# Changes to a minibinder against a HIT family protein

Target, a HIT family protein: MACCDIFEVFDEKNNLIKEYEHWKLLVRNRNTTLGNCVAITKRHMENFSDITSEEMKEFAHVVKDVERALKQSFSYDKINYLMLMMKDKHAHFHVIPRYAAPRKFAGTQWTDDEWPKSSHLVKAEVPQEVLRQIKKEIIKNL

Starting minibinder: GDDDDFTIRERRFEDDDGEPFYVYTFEDKKNGETVNVFAYSKKKDFKDVFSDEDIENFKKLAKEY

Folding the sequences together gives this model.
Amino acid sequence: MACCDIFEVFDEKNNLIKEYEHWKLLVRNRNTTLGNCVAITKRHMENFSDITSEEMKEFAHVVKDVERALKQSFSYDKINYLMLMMKDKHAHFHVIPRYAAPRKFAGTQWTDDEWPKSSHLVKAEVPQEVLRQIKKEIIKNL
Amino acid sequence: GDDDDFTIRERRFEDDDGEPFYVYTFEDKKNGETVNVFAYSKKKDFKDVFSDEDIENFKKLAKEY
């Protein structure tokens, strides 16, 4: 019944980049690398196997959009798409741009401290004003 | 290299242009937790998509989450 507050957890009201037919793409309000996003299914599903081929076909379009936007915005070196269904059980992919060298954006130097190792999805609060600037830059380059 | 209590499964999909892409599911046999990794359709050999280090890191990530 009340199993899904994922859109409140990721603060859709403030962080929505683009709504698709089957997915919503949001800038991630807690992230470790510049330009972290989350692509959330609109339909509540708790297992990857529940996602239809039609939904995944659209996700490939989301991937093409986000790669163009994030490359133009932040010049990432590598990008990962990971679905981890533990704390927030509603199906979502983390979109994780990776950086071999620091980037400066919105008054902050962003360093991917774990490069080239796996990105840690640590909950680091990002100020709302910085999130807004990140979102604006991504939307500009969609 | 799957004798470390993980299974790896591959699902193939096609995008709007008919290009294949894949999702690899790394499942921890002990607790059933998974990491699902999206890979582009441009490279079809598993090792061309992921380095050995990437695979090891995904296995570690599955244990952290």

All structures here are computed, not measured, as is every verdict on whether a change strengthens binding, weakens it or leaves it alone.

## F21→M + L61→Y + Y65→E

Q: How does this mutant compare with the starting design?

A: It is predicted to improve binding and becomes the best design so far. In the binder's helix, Y61 leaves leucine's contact with target L82 for S119, H120 and L121, hydrogen-bonding to H120. Binder M21 still meets target M56 and A60, while E65 trades tyrosine's packing for a salt bridge to target R28. No change can be credited alone.

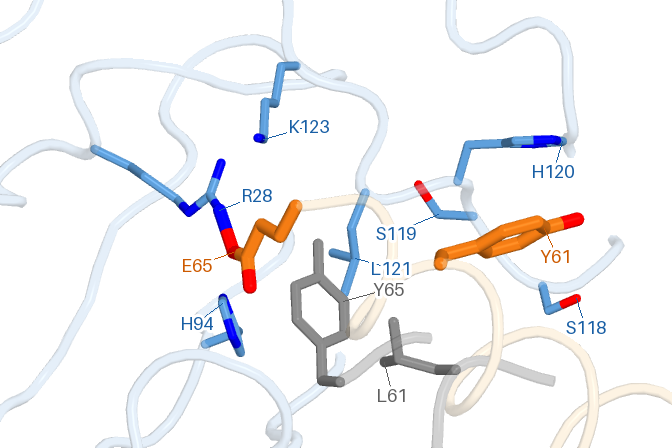
Y65→E and L61→Y near target R28, H120 and L121, with old side chains gray, new ones orange and target residues blue. Only one of the repeated predictions is pictured each time, with dashes for its possible hydrogen bonds; some don't hold up in repeat predictions, and the text doesn't count them.

## R11→F + F38→W + F58→I + Y61→W

Q: What happens when these hydrophobic side chains go in together?

A: The mutant is predicted to impair binding severely and cannot be placed reliably. Binder F38, in the third strand, ordinarily nestles among target M56, F59, V63, Y81 and F93. Tryptophan may be too bulky there, though the other changes could also be responsible.

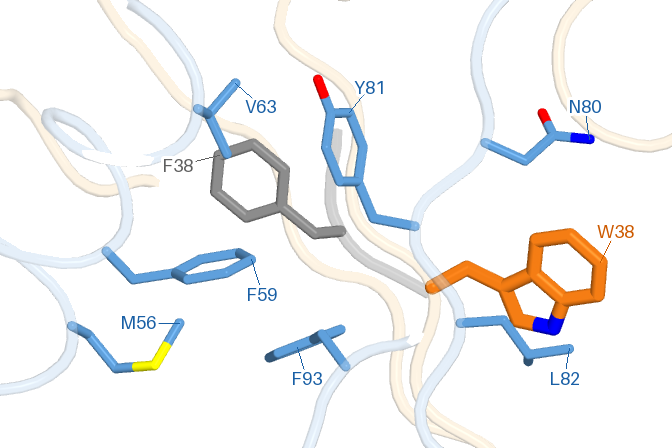
F38→W beside target F59, V63 and Y81.

## M21→F + E33→R + D54→E + E65→Y

Q: What comes of restoring the binder's aromatics at 21 and 65 while altering 33 and 54?

A: Binding is predicted to improve, making this the best design so far. The longer binder E54 reaches target K78 with a salt bridge and N80 with a hydrogen bond, a plausible contributor. Binder F21 keeps methionine's partners, Y65 exchanges the salt bridge for packing against target L121, and position 33 loses target M86.

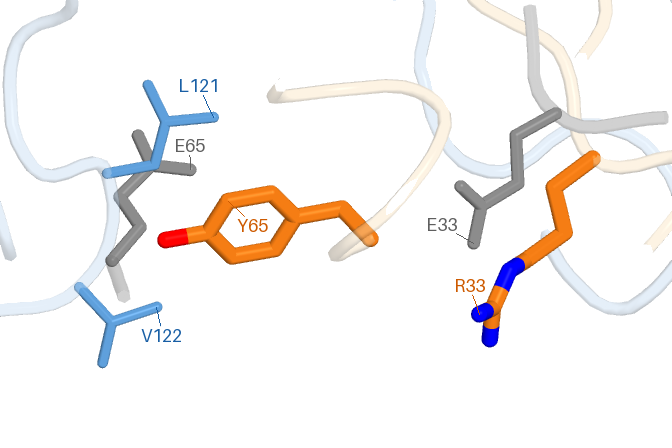
E65→Y and E33→R, with target L121 and V122.

## T34→I + N36→F + E54→D

Q: How do two third-strand changes and a shorter helix acid fare?

A: They are predicted to impair binding sharply, leaving no dependable pose. Binder N36 normally lies against target F48 and pairs backbones with M83. A bulky ring might disturb this pairing, while binder D54 might reach target K78 less easily.

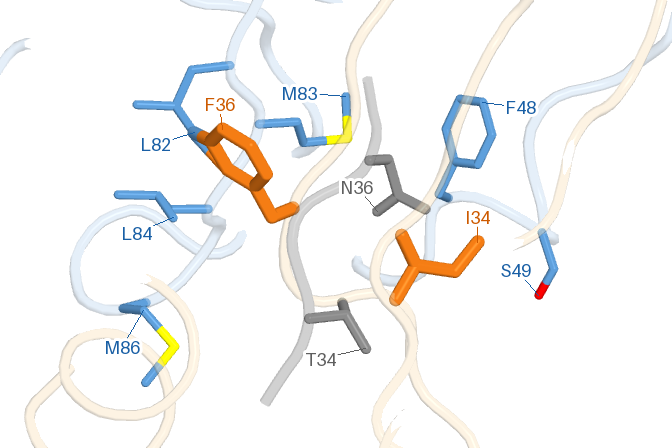
N36→F and T34→I near target F48, M83 and L84.

## T34→K + Y40→K + Y61→L

Q: What follows from adding lysines and returning binder position 61 to leucine?

A: Predicted binding is essentially unchanged, and the best design so far stays. Binder L61 retains target L121 but loses tyrosine's wider packing and hydrogen bonding to S119. Binder K40 swaps packing on target V63 and K64 for a salt bridge to E67, possibly compensating. K34, like threonine, only grazes the target.

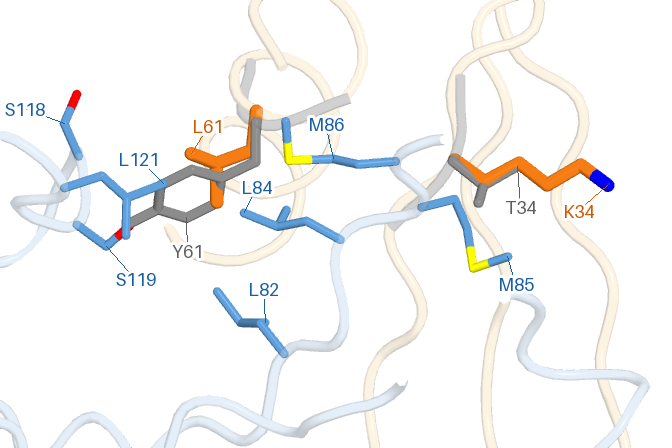
Y61→L and T34→K near target L82, L84 and L121.

## F58→S

Q: What does serine do at this helix position?

A: It is predicted to impair binding greatly. Binder F58 rests against target N80 and L82, whereas serine makes no lasting contact. The ring probably covers the greasy leucine and may also brace the binder's own fold.

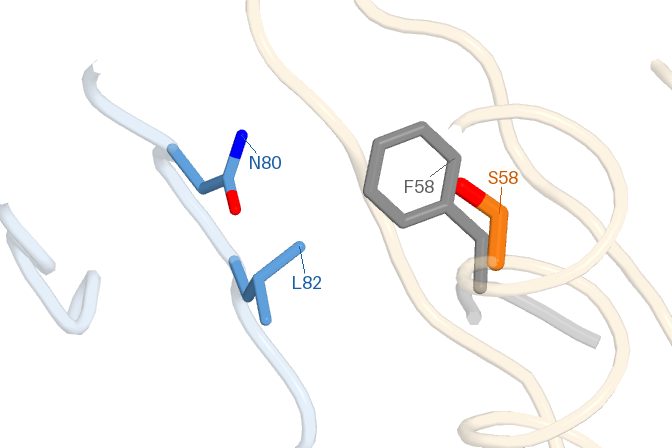
F58→S beside target N80 and L82.

## V23→A + F38→Y + Y40→Q + N57→A

Q: How does this mix of strand and helix changes perform?

A: A large impairment of binding is predicted. Binder Y38 keeps its backbone pairing with target Y81 but loses A60, and binder Q40 lets go of target V63 and K64. Binder A57 forfeits hydrogen bonds to target P116 and S118, while A23 still touches target F48. Several losses may add up.

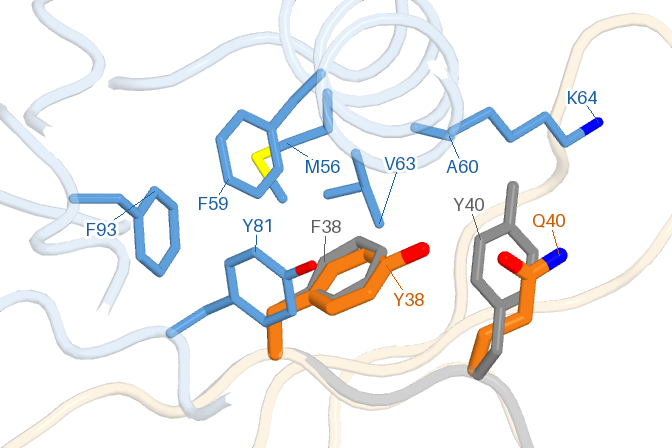
F38→Y and Y40→Q near target F59, V63, K64 and Y81.

## F13→V + V23→F + E54→L + N57→E

Q: What if both the binder's sheet and its helix are altered?

A: The changes are predicted to impair binding heavily, and the pose becomes uncertain. Valine likely cannot match binder F13's reach across target F48, S53 and M56, and leucine cannot reproduce binder E54's salt bridge. The main cause is unresolved.

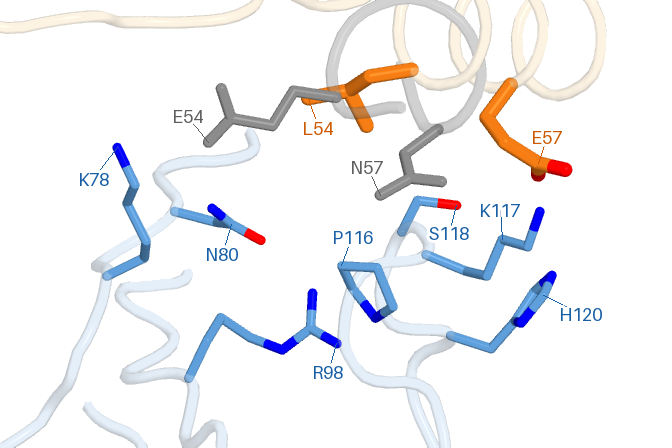
N57→E and E54→L near target K78, N80 and S118.

## T34→I + N36→E + K42→P + N57→H

Q: How does a mutant that includes a loop proline compare?

A: It is predicted to impair binding drastically, with no trustworthy placement. The changes affect binder N36, beside target F48, and binder N57, which hydrogen-bonds to the target's P116 and S118 backbone. Binder K42 has no stable target partner, but proline could distort its loop.

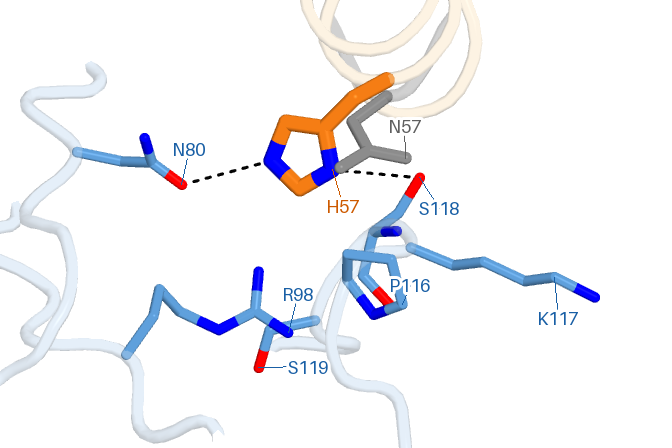
N57→H near target P116, K117 and S118.

## Y40→G

Q: What is the effect of removing this third-strand side chain?

A: Removal is predicted to impair binding. Glycine gives up binder Y40's packing against target V63 and K64 and may loosen the strand. Unlike the earlier lysine, it offers no salt bridge in exchange.

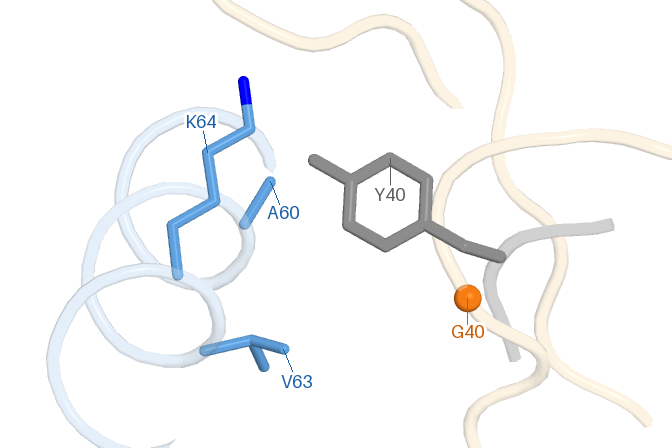
Y40→G beside target A60, V63 and K64.

## T34→I + N36→E + N57→H + Y61→L

Q: What happens when the changes at 34, 36 and 57 accompany leucine at 61?

A: Again they are predicted to impair binding severely. Binder E36 preserves backbone pairing with target M83, and I34 remains peripheral. In the helix, H57 lacks asparagine's hydrogen bonds and L61 merely brushes target L82 and L84. Since L61 was tolerated in another combination, it is unlikely to be the whole explanation.

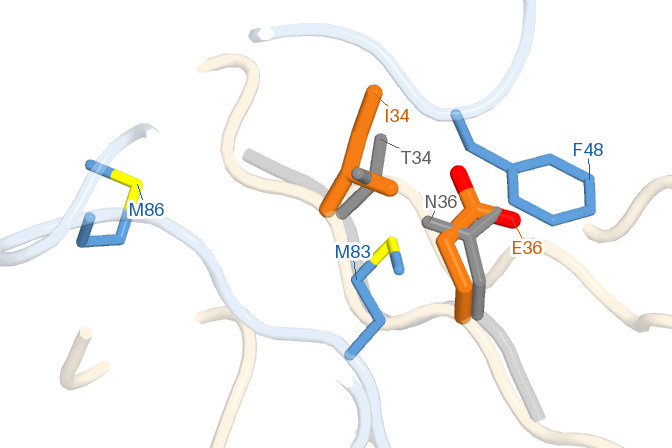
N36→E and T34→I near target F48, M83 and M86.

## D15→Y + F21→L + N57→Q

Q: How does the binder respond to this combination?

A: Binding is predicted to be badly impaired, and no convincing pose emerges. Tyrosine cannot form binder D15's salt bridge to target K64. Binder L21 may cover target M56 and A60 less well, and Q57 may misplace the amide that hydrogen-bonds to the target loop.

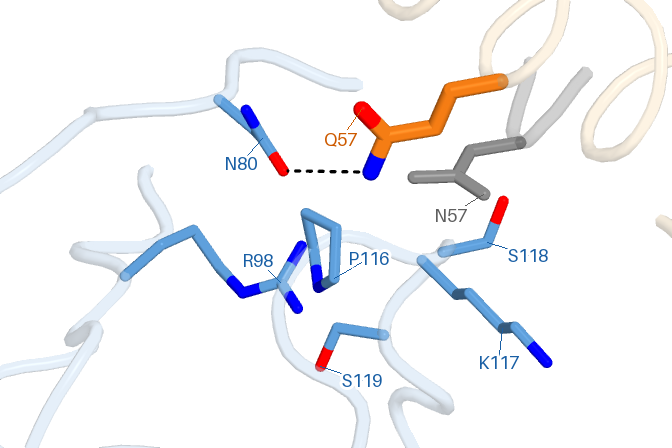
N57→Q near target P116, K117 and S118.

## N57→W

Q: What does a large aromatic do at this helix position?

A: Tryptophan is predicted to improve binding and is carried forward in the best design so far. Binder W57 gives up asparagine's hydrogen bonds but spreads across target N80, L82, I96, R98, S118 and S119. Burying this broader, partly hydrophobic surface apparently outweighs the loss.

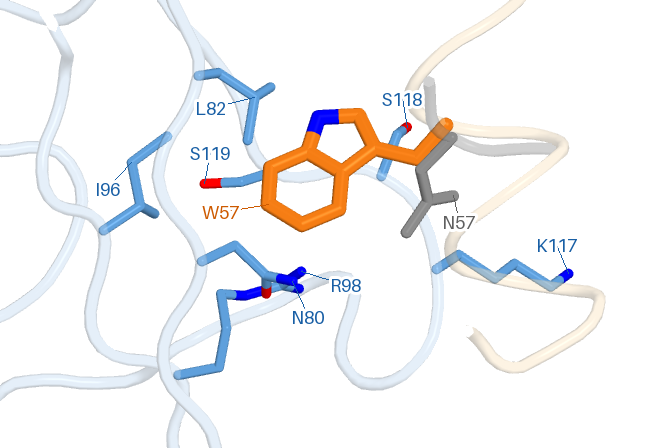
N57→W among target N80, L82, I96, R98 and S118.

## E14→M + F38→H + Y65→R

Q: How do methionine, histidine and arginine fare together?

A: They are predicted to impair binding markedly, with the pose left in doubt. Histidine is probably too polar for binder F38's pocket among target F59, A60, V63 and Y81. Binder Y65's contact with target L121 is also at stake, whereas E14 hardly engages the target.

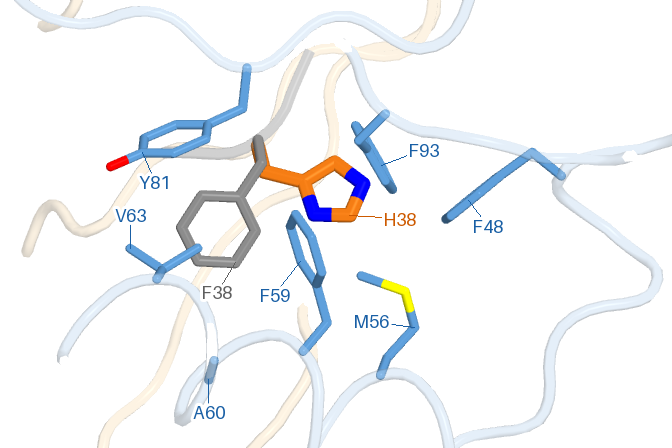
F38→H near target F59, V63 and Y81, overlaid on the earlier pose.

## F38→K + E53→Y + Y61→R

Q: What results from making the binder more positively charged?

A: A steep impairment of binding is predicted, without a credible pose. Binder K38 would put charge in a hydrophobic pocket, and R61 replaces a ring lying against target L82, L84 and L121. The effect at binder position 53, beside target P116, cannot be separated out.

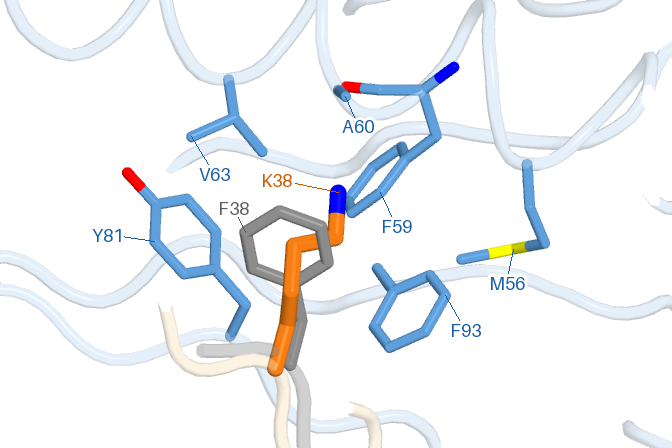
F38→K near target F59, V63 and Y81, overlaid on the earlier pose.

## F38→T

Q: How does threonine alone do at this position?

A: By itself it is predicted to impair binding severely, leaving no reliable pose. Threonine suits strands but is likely too small and polar to fill the pocket at target F59, A60, V63 and Y81. Every mutant replacing binder F38 fares poorly, and this one isolates the position.

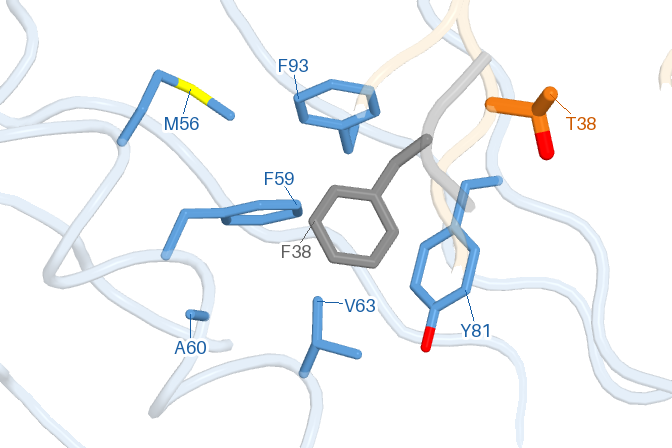
F38→T beside target F59, A60, V63 and Y81.

## The overall best design

The N57→W mutant is best, with predicted binding far better than the start's and a confidently modelled interface. It carries E33→R + D54→E + N57→W + L61→Y.

Final sequence: GDDDDFTIRERRFEDDDGEPFYVYTFEDKKNGRTVNVFAYSKKKDFKDVFSDEEIEWFKKYAKEY

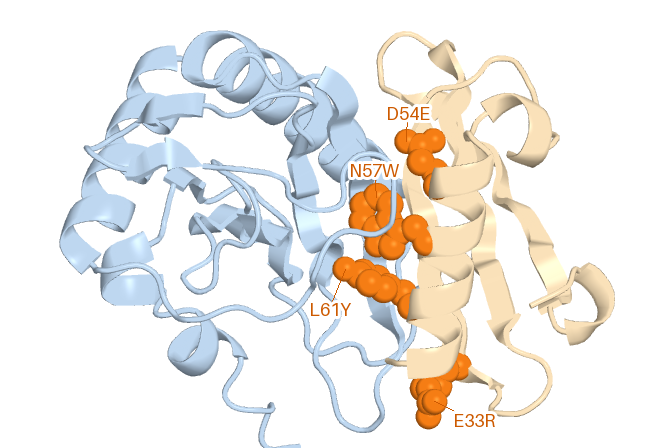
The final complex, with the target pale blue, the binder pale orange and side chains differing from the start as orange spheres.

## What this target wants

The predictions favor a binder strand pairing its backbone with target Y81 and M83 through positions 36 and 38, with phenylalanine at 38 filling the adjoining hydrophobic pocket. In the helix, they favor W57 and F58 over target L82. Binder position 40 benefits from a side chain that reaches the target, such as tyrosine or perhaps lysine.

Support for other positions is less direct. Binder F13, F21 and V23 cover the hydrophobic patch at target F48, M56 and A60, while Y61 and Y65 meet target L121. Binder acids at 15 and 17 pair with target K64, and E54 with target K78.

The predictions argue against shrinking binder positions 38 or 58, stripping 40 to glycine and, more tentatively, putting polarity or extra bulk at 38.